The target is UPF0235 protein IRI77_36870, from Bryobacterales.

Target sequence: MDLDALRNSLKTDGRLALQIRVIPKSPKTQWAGELGDGSLKVKLAAVPEKGKANEELIRFLAGEFGVRRQQVEIVAGATNPHKQVRIIA

Starting binder: MSLAELIRIGYDMAYKYLKEKGYLPLWAMFDITDEFKKNGLFDSEEAADEFSFKFFPIIKELREELNQ

Here is the predicted structure of the unmutated complex.
Amino acid sequence: MDLDALRNSLKTDGRLALQIRVIPKSPKTQWAGELGDGSLKVKLAAVPEKGKANEELIRFLAGEFGVRRQQVEIVAGATNPHKQVRIIA
Amino acid sequence: MSLAELIRIGYDMAYKYLKEKGYLPLWAMFDITDEFKKNGLFDSEEAADEFSFKFFPIIKELREELNQ
Repeated sequence: MDLDALRNSLKTDGRLALQIRVIPKSPKTQWAGELGDGSLKVKLAAVPEKGKANEELIRFLAGEFGVRRQQVEIVAGATNPHKQVRIIA
Repeated sequence: MSLAELIRIGYDMAYKYLKEKGYLPLWAMFDITDEFKKNGLFDSEEAADEFSFKFFPIIKELREELNQ
């Protein structure tokens, strides 16, 4: 998984599209590799209920890409472990 | 409109973008889904999600064909 390439794409395009697979109830929020379809796995230190996983994912991605939380949007899969995320610089 | 028909329309939109611009960024899929949402083409949030997740590998493959 090449995070620097993703960061450069965000800088170049001002926008970034990610497909994310979340794994909730983990001890630490962290990247957990890449699936064969290009999805990025993220372990979340959050329970899977009432938007807690979504809040933790947004916090994590904002930190990883150096943006504010409002610049990270879950566009698809809000109630699904498979999510599509838009980041706008 | 059926999922298959929306996929066909979305593919044509992505292909036109690619031919006109010479490149196809992955985030262009969200411009397509935003347009479909704006025009009321999805019957539900679940239908929009189903389209989005089925369309992602299609647009990714199209983008990769021209990296040659």

All structures and effects on binding described here come from computational prediction, not from experiments.

## Mutant 1: position 53

The first replacement is F to I at position 53, in binder helix 3, where the ring lies against target Q19, A76, G77, H82, K83 and Q84. Predicted binding is sharply reduced, so the starting sequence remains the working design. No reliable complex emerges, perhaps because a short, branched side chain cannot cover that broad patch.

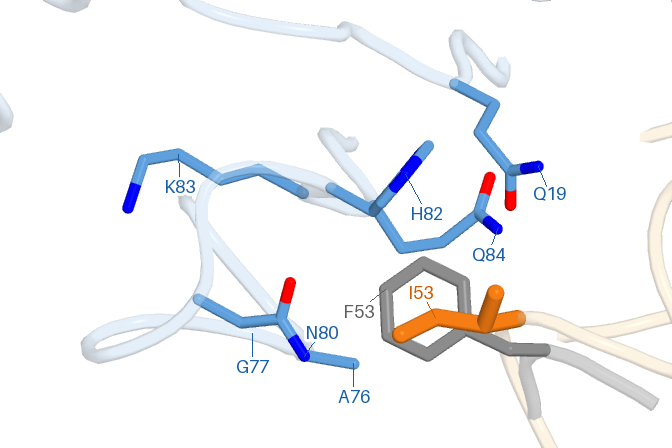
F (gray) to I (orange) at position 53, with target residues including Q19, H82 and Q84 in blue. Throughout, dashed lines are the polar contacts of just the one model drawn; the discussion ignores those that don't recur across predictions.

## Mutant 2: positions 15 and 60

Y to R at position 15 accompanies K to Y at position 60. Binder Y15 has no stable target contact, and K60 only grazes target D37 and G38. Predicted binding is essentially unchanged, and neither is kept. The arginine finds no partner, while the tyrosine settles against that target loop without evident benefit.

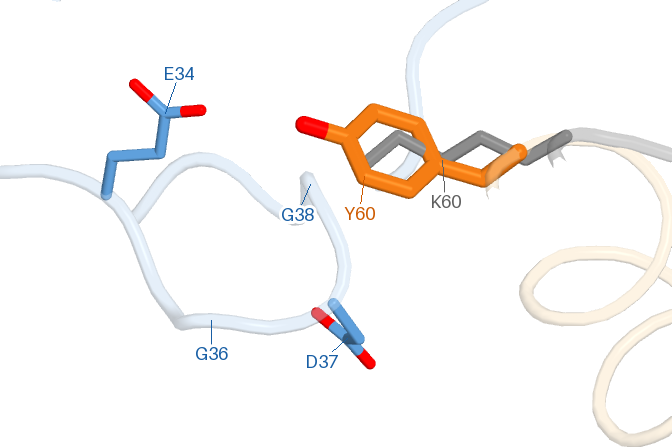
K to Y at position 60, beside target E34, G36, D37 and G38.

## Mutant 3: positions 37 and 53

Here K to W at position 37, which brushes target V75, joins F to Y at position 53, on the target patch around Q19 and Q84. The mutant scores far below the working design and is dropped. It cannot be placed with confidence. The added hydroxyl may suit the patch poorly, but the bulky tryptophan could also be responsible.

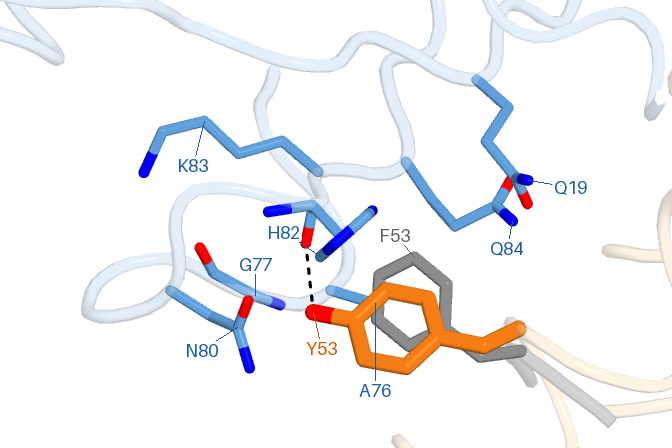
F to Y at position 53, among target Q19, A76, H82 and Q84.

## Mutant 4: position 53

F to D at position 53 exchanges the ring on that same patch for a small carboxylate. This is a much poorer predicted binder, and F53 stays. No dependable binding mode is found; aspartate probably gives up nonpolar contact while being costly to strip of water.

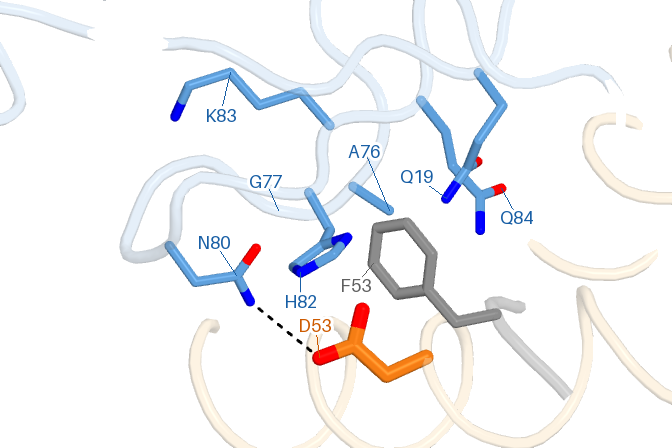
F to D at position 53, with target Q19, G77, H82 and Q84.

## Mutant 5: positions 27 and 60

W to I at position 27 is paired with K to Y at position 60. Binder W27, in helix 2, hydrogen-bonds to target D13 and rests on D13, R15 and L16; binder K60 skims target D37 and G38. Predicted binding is improved, and both replacements enter the working design.

The isoleucine contacts target R15, A17 and R86, and the tyrosine lies against D37 and G38. A compact hydrophobe may fit the strand surface better than an indole. The neutral result of mutant 2 points toward position 27, although neither replacement is tested alone.

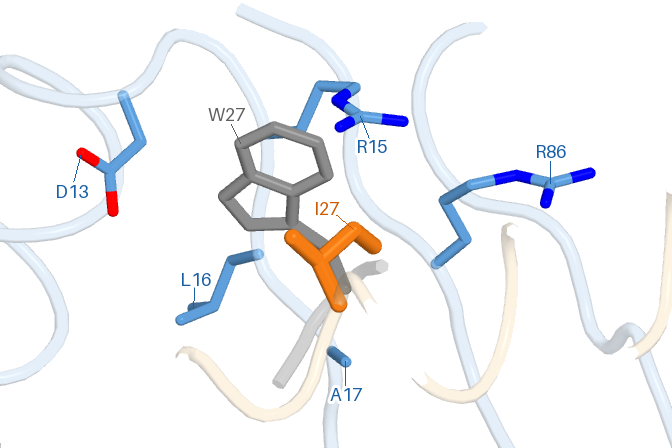
W to I at position 27, near target D13, R15, A17 and R86.

## Mutant 6: position 53

Next comes F to K at position 53, whose ring spans target Q19, A76, G77 and H82 through Q84. Predicted binding is greatly reduced, so the phenylalanine is retained. The binder's placement becomes uncertain, plausibly because a flexible, charged chain cannot supply a flat nonpolar face.

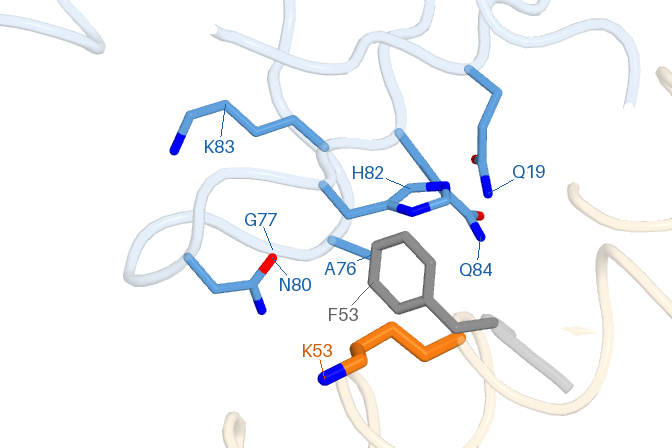
F to K at position 53, alongside target Q19, H82, K83 and Q84.

## Mutant 7: position 30

F to S at position 30 removes a helix 2 ring that covers target A17, V75, Q84, V85 and R86. The mutant scores below the working design and is set aside. Serine hydrogen-bonds to target R86, while binder Y23, I27 and M29 pick up target D13, L16 and Q84, respectively. These gains apparently fail to repay the lost aromatic packing.

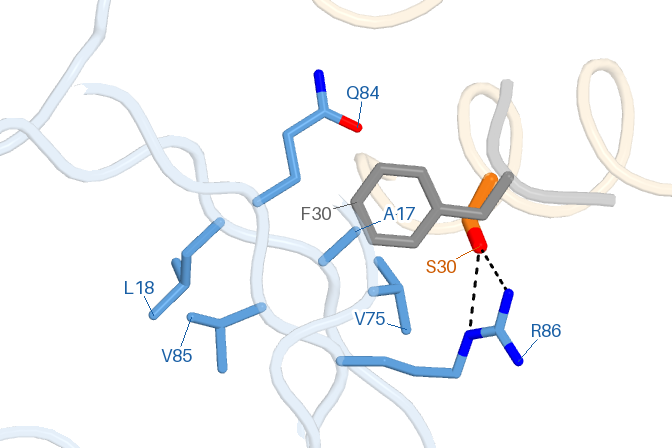
F to S at position 30, facing target A17, V75, Q84 and R86.

## Mutant 8: position 26

L to I at position 26 alters a helix 2 residue in glancing contact with target A17. The result is a poorer predicted binder, so leucine stays. Isoleucine actually meets A17 more fully, leaving the loss unexplained by contacts; its beta branch may be less comfortable in a helix.

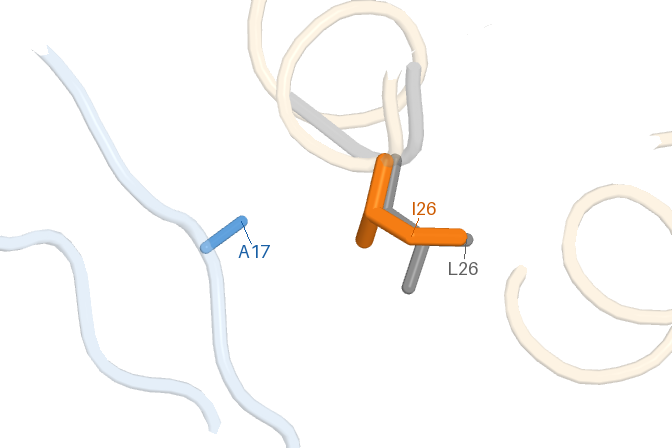
L to I at position 26, next to target A17.

## Mutant 9: positions 26 and 34

L to F at position 26, at the edge of target A17, comes with D to E at position 34, which forms a salt bridge with target R86. Predicted binding is reduced, and both are discarded. The phenylalanine merely grazes A17, and glutamate loses the bridge. Side-chain length may matter as well as charge, though the two effects cannot be separated.

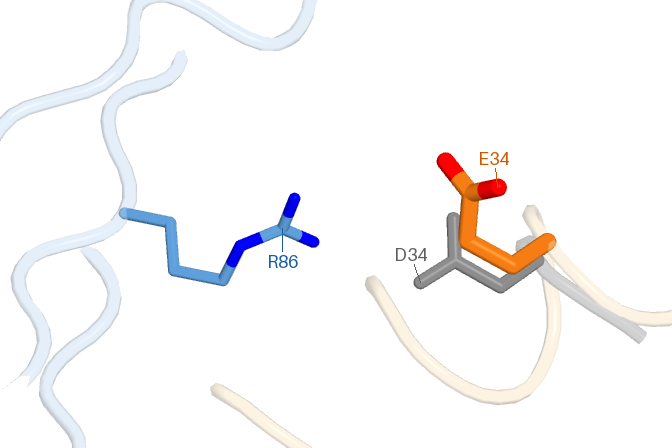
D to E at position 34, with target R86.

## Mutant 10: position 60

Y to H at position 60 changes the ring resting on target D37 and G38. This scores about level with the working design, which keeps tyrosine. Histidine touches D37 and hydrogen-bonds to its backbone, and binder L26 gains contact with target A17, possibly offsetting the lost G38 contact.

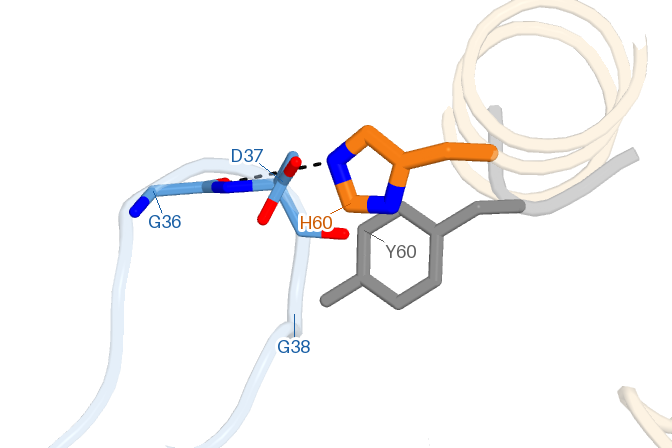
Y to H at position 60, beside target G36, D37 and G38.

## Mutant 11: positions 30 and 34

F to E at position 30 and D to Y at position 34 replace the ring over target A17 and V75 and the salt bridge to target R86. Predicted binding is strongly reduced; neither is kept.

Glutamate contacts A17 and makes its own bridge to R86, but tyrosine finds no lasting partner. Despite some new contacts elsewhere, binder I27 loses target R86, and binder S52 loses its backbone hydrogen bond to target Q84. A relocated charge pair seems a poor substitute for the ring and bridge together.

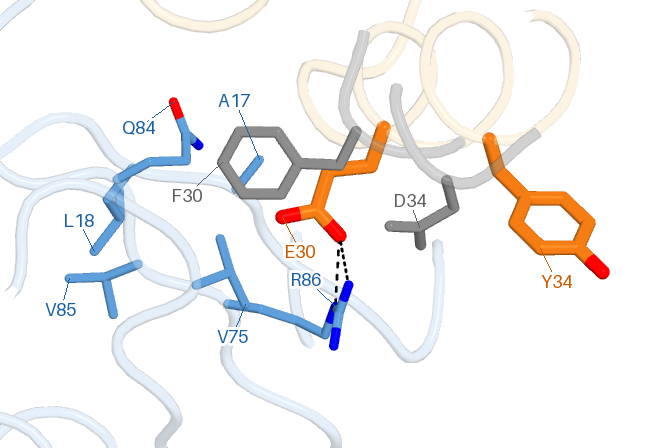
F to E at position 30 and D to Y at position 34, near target A17, V75 and R86.

## Mutant 12: positions 31 and 49

This mutant combines D to Y at position 31 with D to K at position 49. Binder D31 pairs with target R15, while binder D49 touches target A76 and hydrogen-bonds to the G77 backbone. It scores far below the working design and is rejected. No convincing complex is predicted, perhaps because polar anchors on two helices disappear at once.

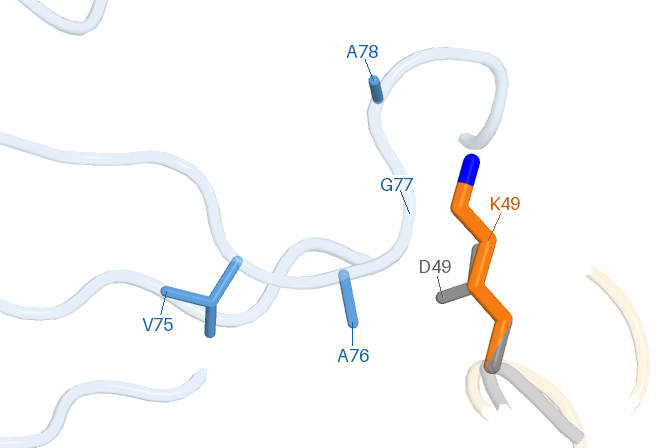
D to K at position 49, laid onto the earlier design's pose, near target A76 and G77.

## Mutant 13: position 56

F to W at position 56 enlarges a helix 3 ring that touches target Q19 and D37. The mutant is a better predicted binder and becomes the working design. Tryptophan spreads across target A17, L18 and Q19 and hydrogen-bonds to the D37 backbone. The gain likely reflects the indole's larger surface and its NH donor, which phenylalanine lacks.

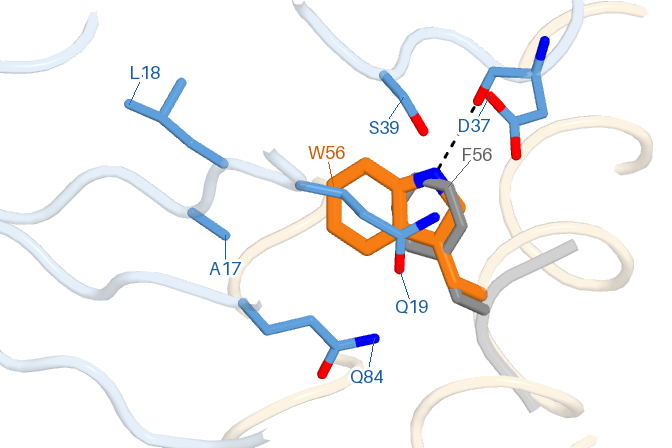
F to W at position 56, with target A17, L18, Q19 and D37.

## Mutant 14: positions 30 and 56

F to K at position 30 and W to S at position 56 remove two rings that share target A17 and reach target R86 and Q19, respectively. Predicted binding is severely reduced, so both rings stay. The complex can no longer be modelled reliably. Lost nonpolar surface is a likely cause, and lysine may also repel R86.

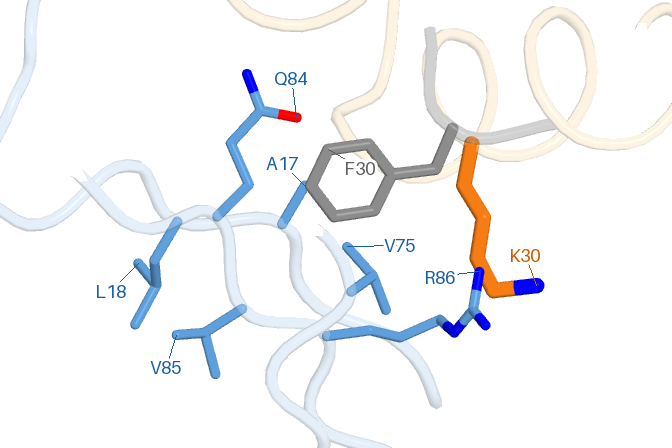
F to K at position 30, laid onto the earlier design's pose, near target A17, V75 and R86.

## Mutant 15: position 20

E to K at position 20 reverses a helix 1 charge that has no persistent target contact. Predicted binding is effectively unchanged, and the replacement is not adopted. Lysine makes no such contact either, which presumably explains the indifference.

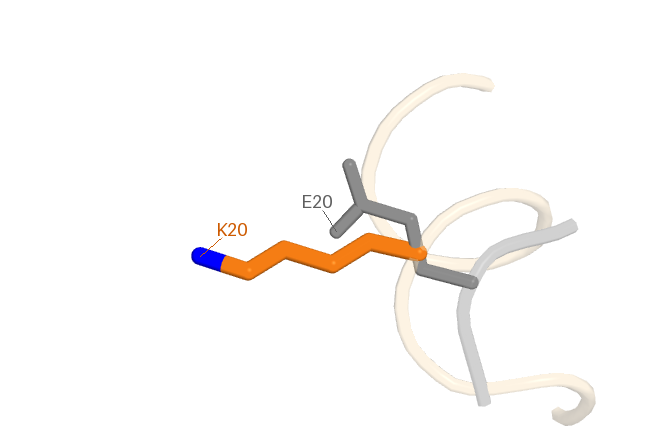
E to K at position 20, with no target residue close enough to draw.

## Mutant 16: positions 23 and 38

Y to R at position 23, in a binder loop, accompanies K to R at position 38, in helix 2. Neither old residue consistently touches the target. The mutant scores above the working design, and both are carried forward. Binder R23 forms a salt bridge with target D13, while binder R38 remains unengaged. The bridge is the likelier explanation, though no mutant isolates it.

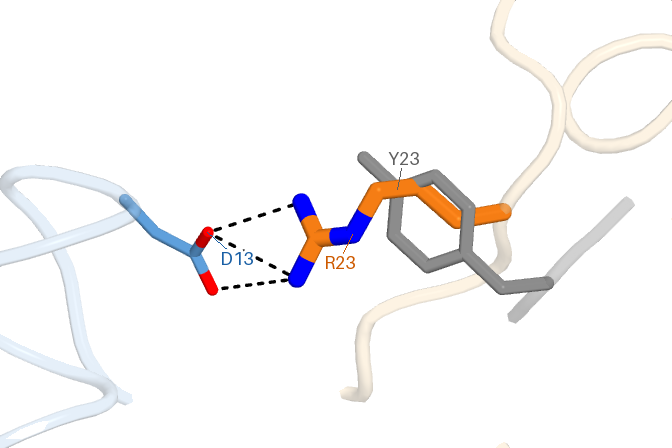
Y to R at position 23, with target D13.

## Mutant 17: positions 37 and 49

K to R at position 37, which skims target V75, joins D to R at position 49, which holds target A76 and the G77 backbone. Predicted binding is reduced, and the pair is dropped. Binder R37 has no stable contact and R49 only brushes A76 and G77, although binder S52 gains a hydrogen bond to target Q84. Losing the carboxylate as an acceptor for G77 may contribute.

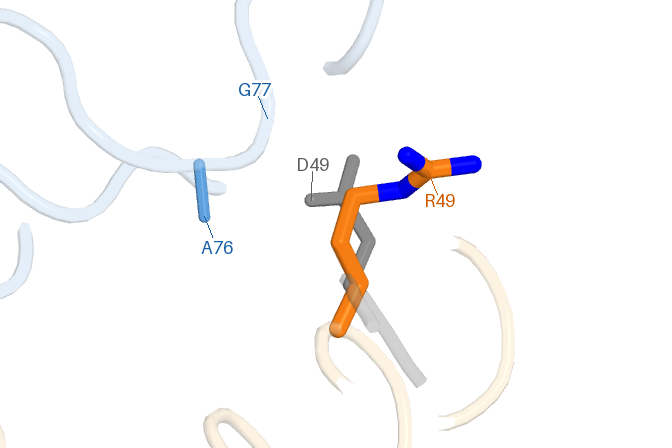
D to R at position 49, beside target A76 and G77.

## Mutant 18: positions 25 and 27

P to A at position 25, a loop residue grazing target D13, comes with I to D at position 27, which sits against target R15, A17 and R86. This is a far poorer predicted binder and is not kept. Alanine still grazes D13. Aspartate pairs with R15, but loses A17 and R86 and lies near the negative D13, so repulsion and lost packing probably outweigh the bridge.

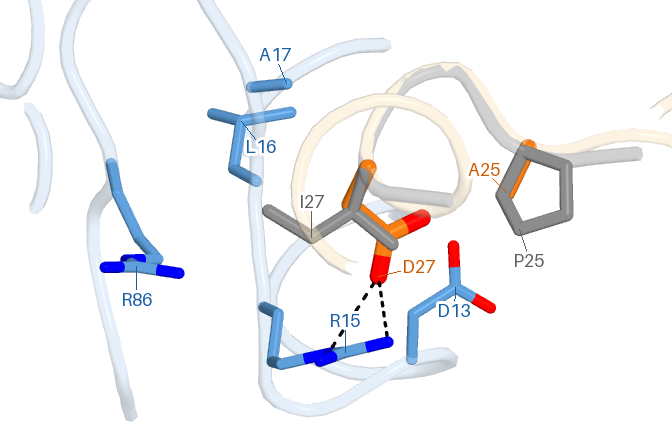
I to D at position 27 and P to A at position 25, near target D13, R15, A17 and R86.

## What the predictions favor

The best design is mutant 16, a far better predicted binder than the start, carrying the new residues R23, I27, R38, W56 and Y60.

Final binder: MSLAELIRIGYDMAYKYLKEKGRLPLIAMFDITDEFKRNGLFDSEEAADEFSFKFWPIIYELREELNQ

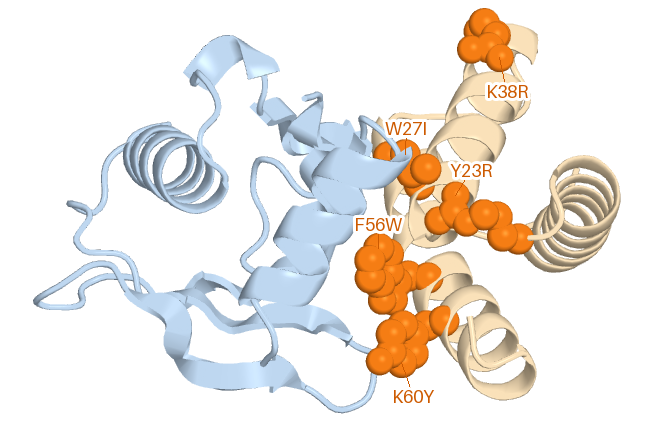
The final complex, with the target pale blue, the binder pale orange and side chains that differ from the start as orange spheres.

The predictions favor a hydrophobic face laid across the target's strands. Binder F53 covers the patch around target Q19 and H82, F30 covers target A17 and V75, and W56 adds both surface and a hydrogen bond to the target's D37 backbone. A compact hydrophobe appears to suit binder position 27, while tyrosine and histidine serve about equally at 60.

Around that face, the favored design matches polar partners: binder D31 with target R15, binder D34 with target R86, binder R23 with target D13, and binder D49 with the target's G77 backbone. Support for these comes from paired replacements and is less certain.

The predictions argue against giving up phenylalanine at binder positions 30 and 53, and probably against an acid at 27 or a base at 49. Even conservative replacements, such as isoleucine at 26, can reduce predicted binding, and a new polar contact is unlikely to help if it costs the hydrophobic packing.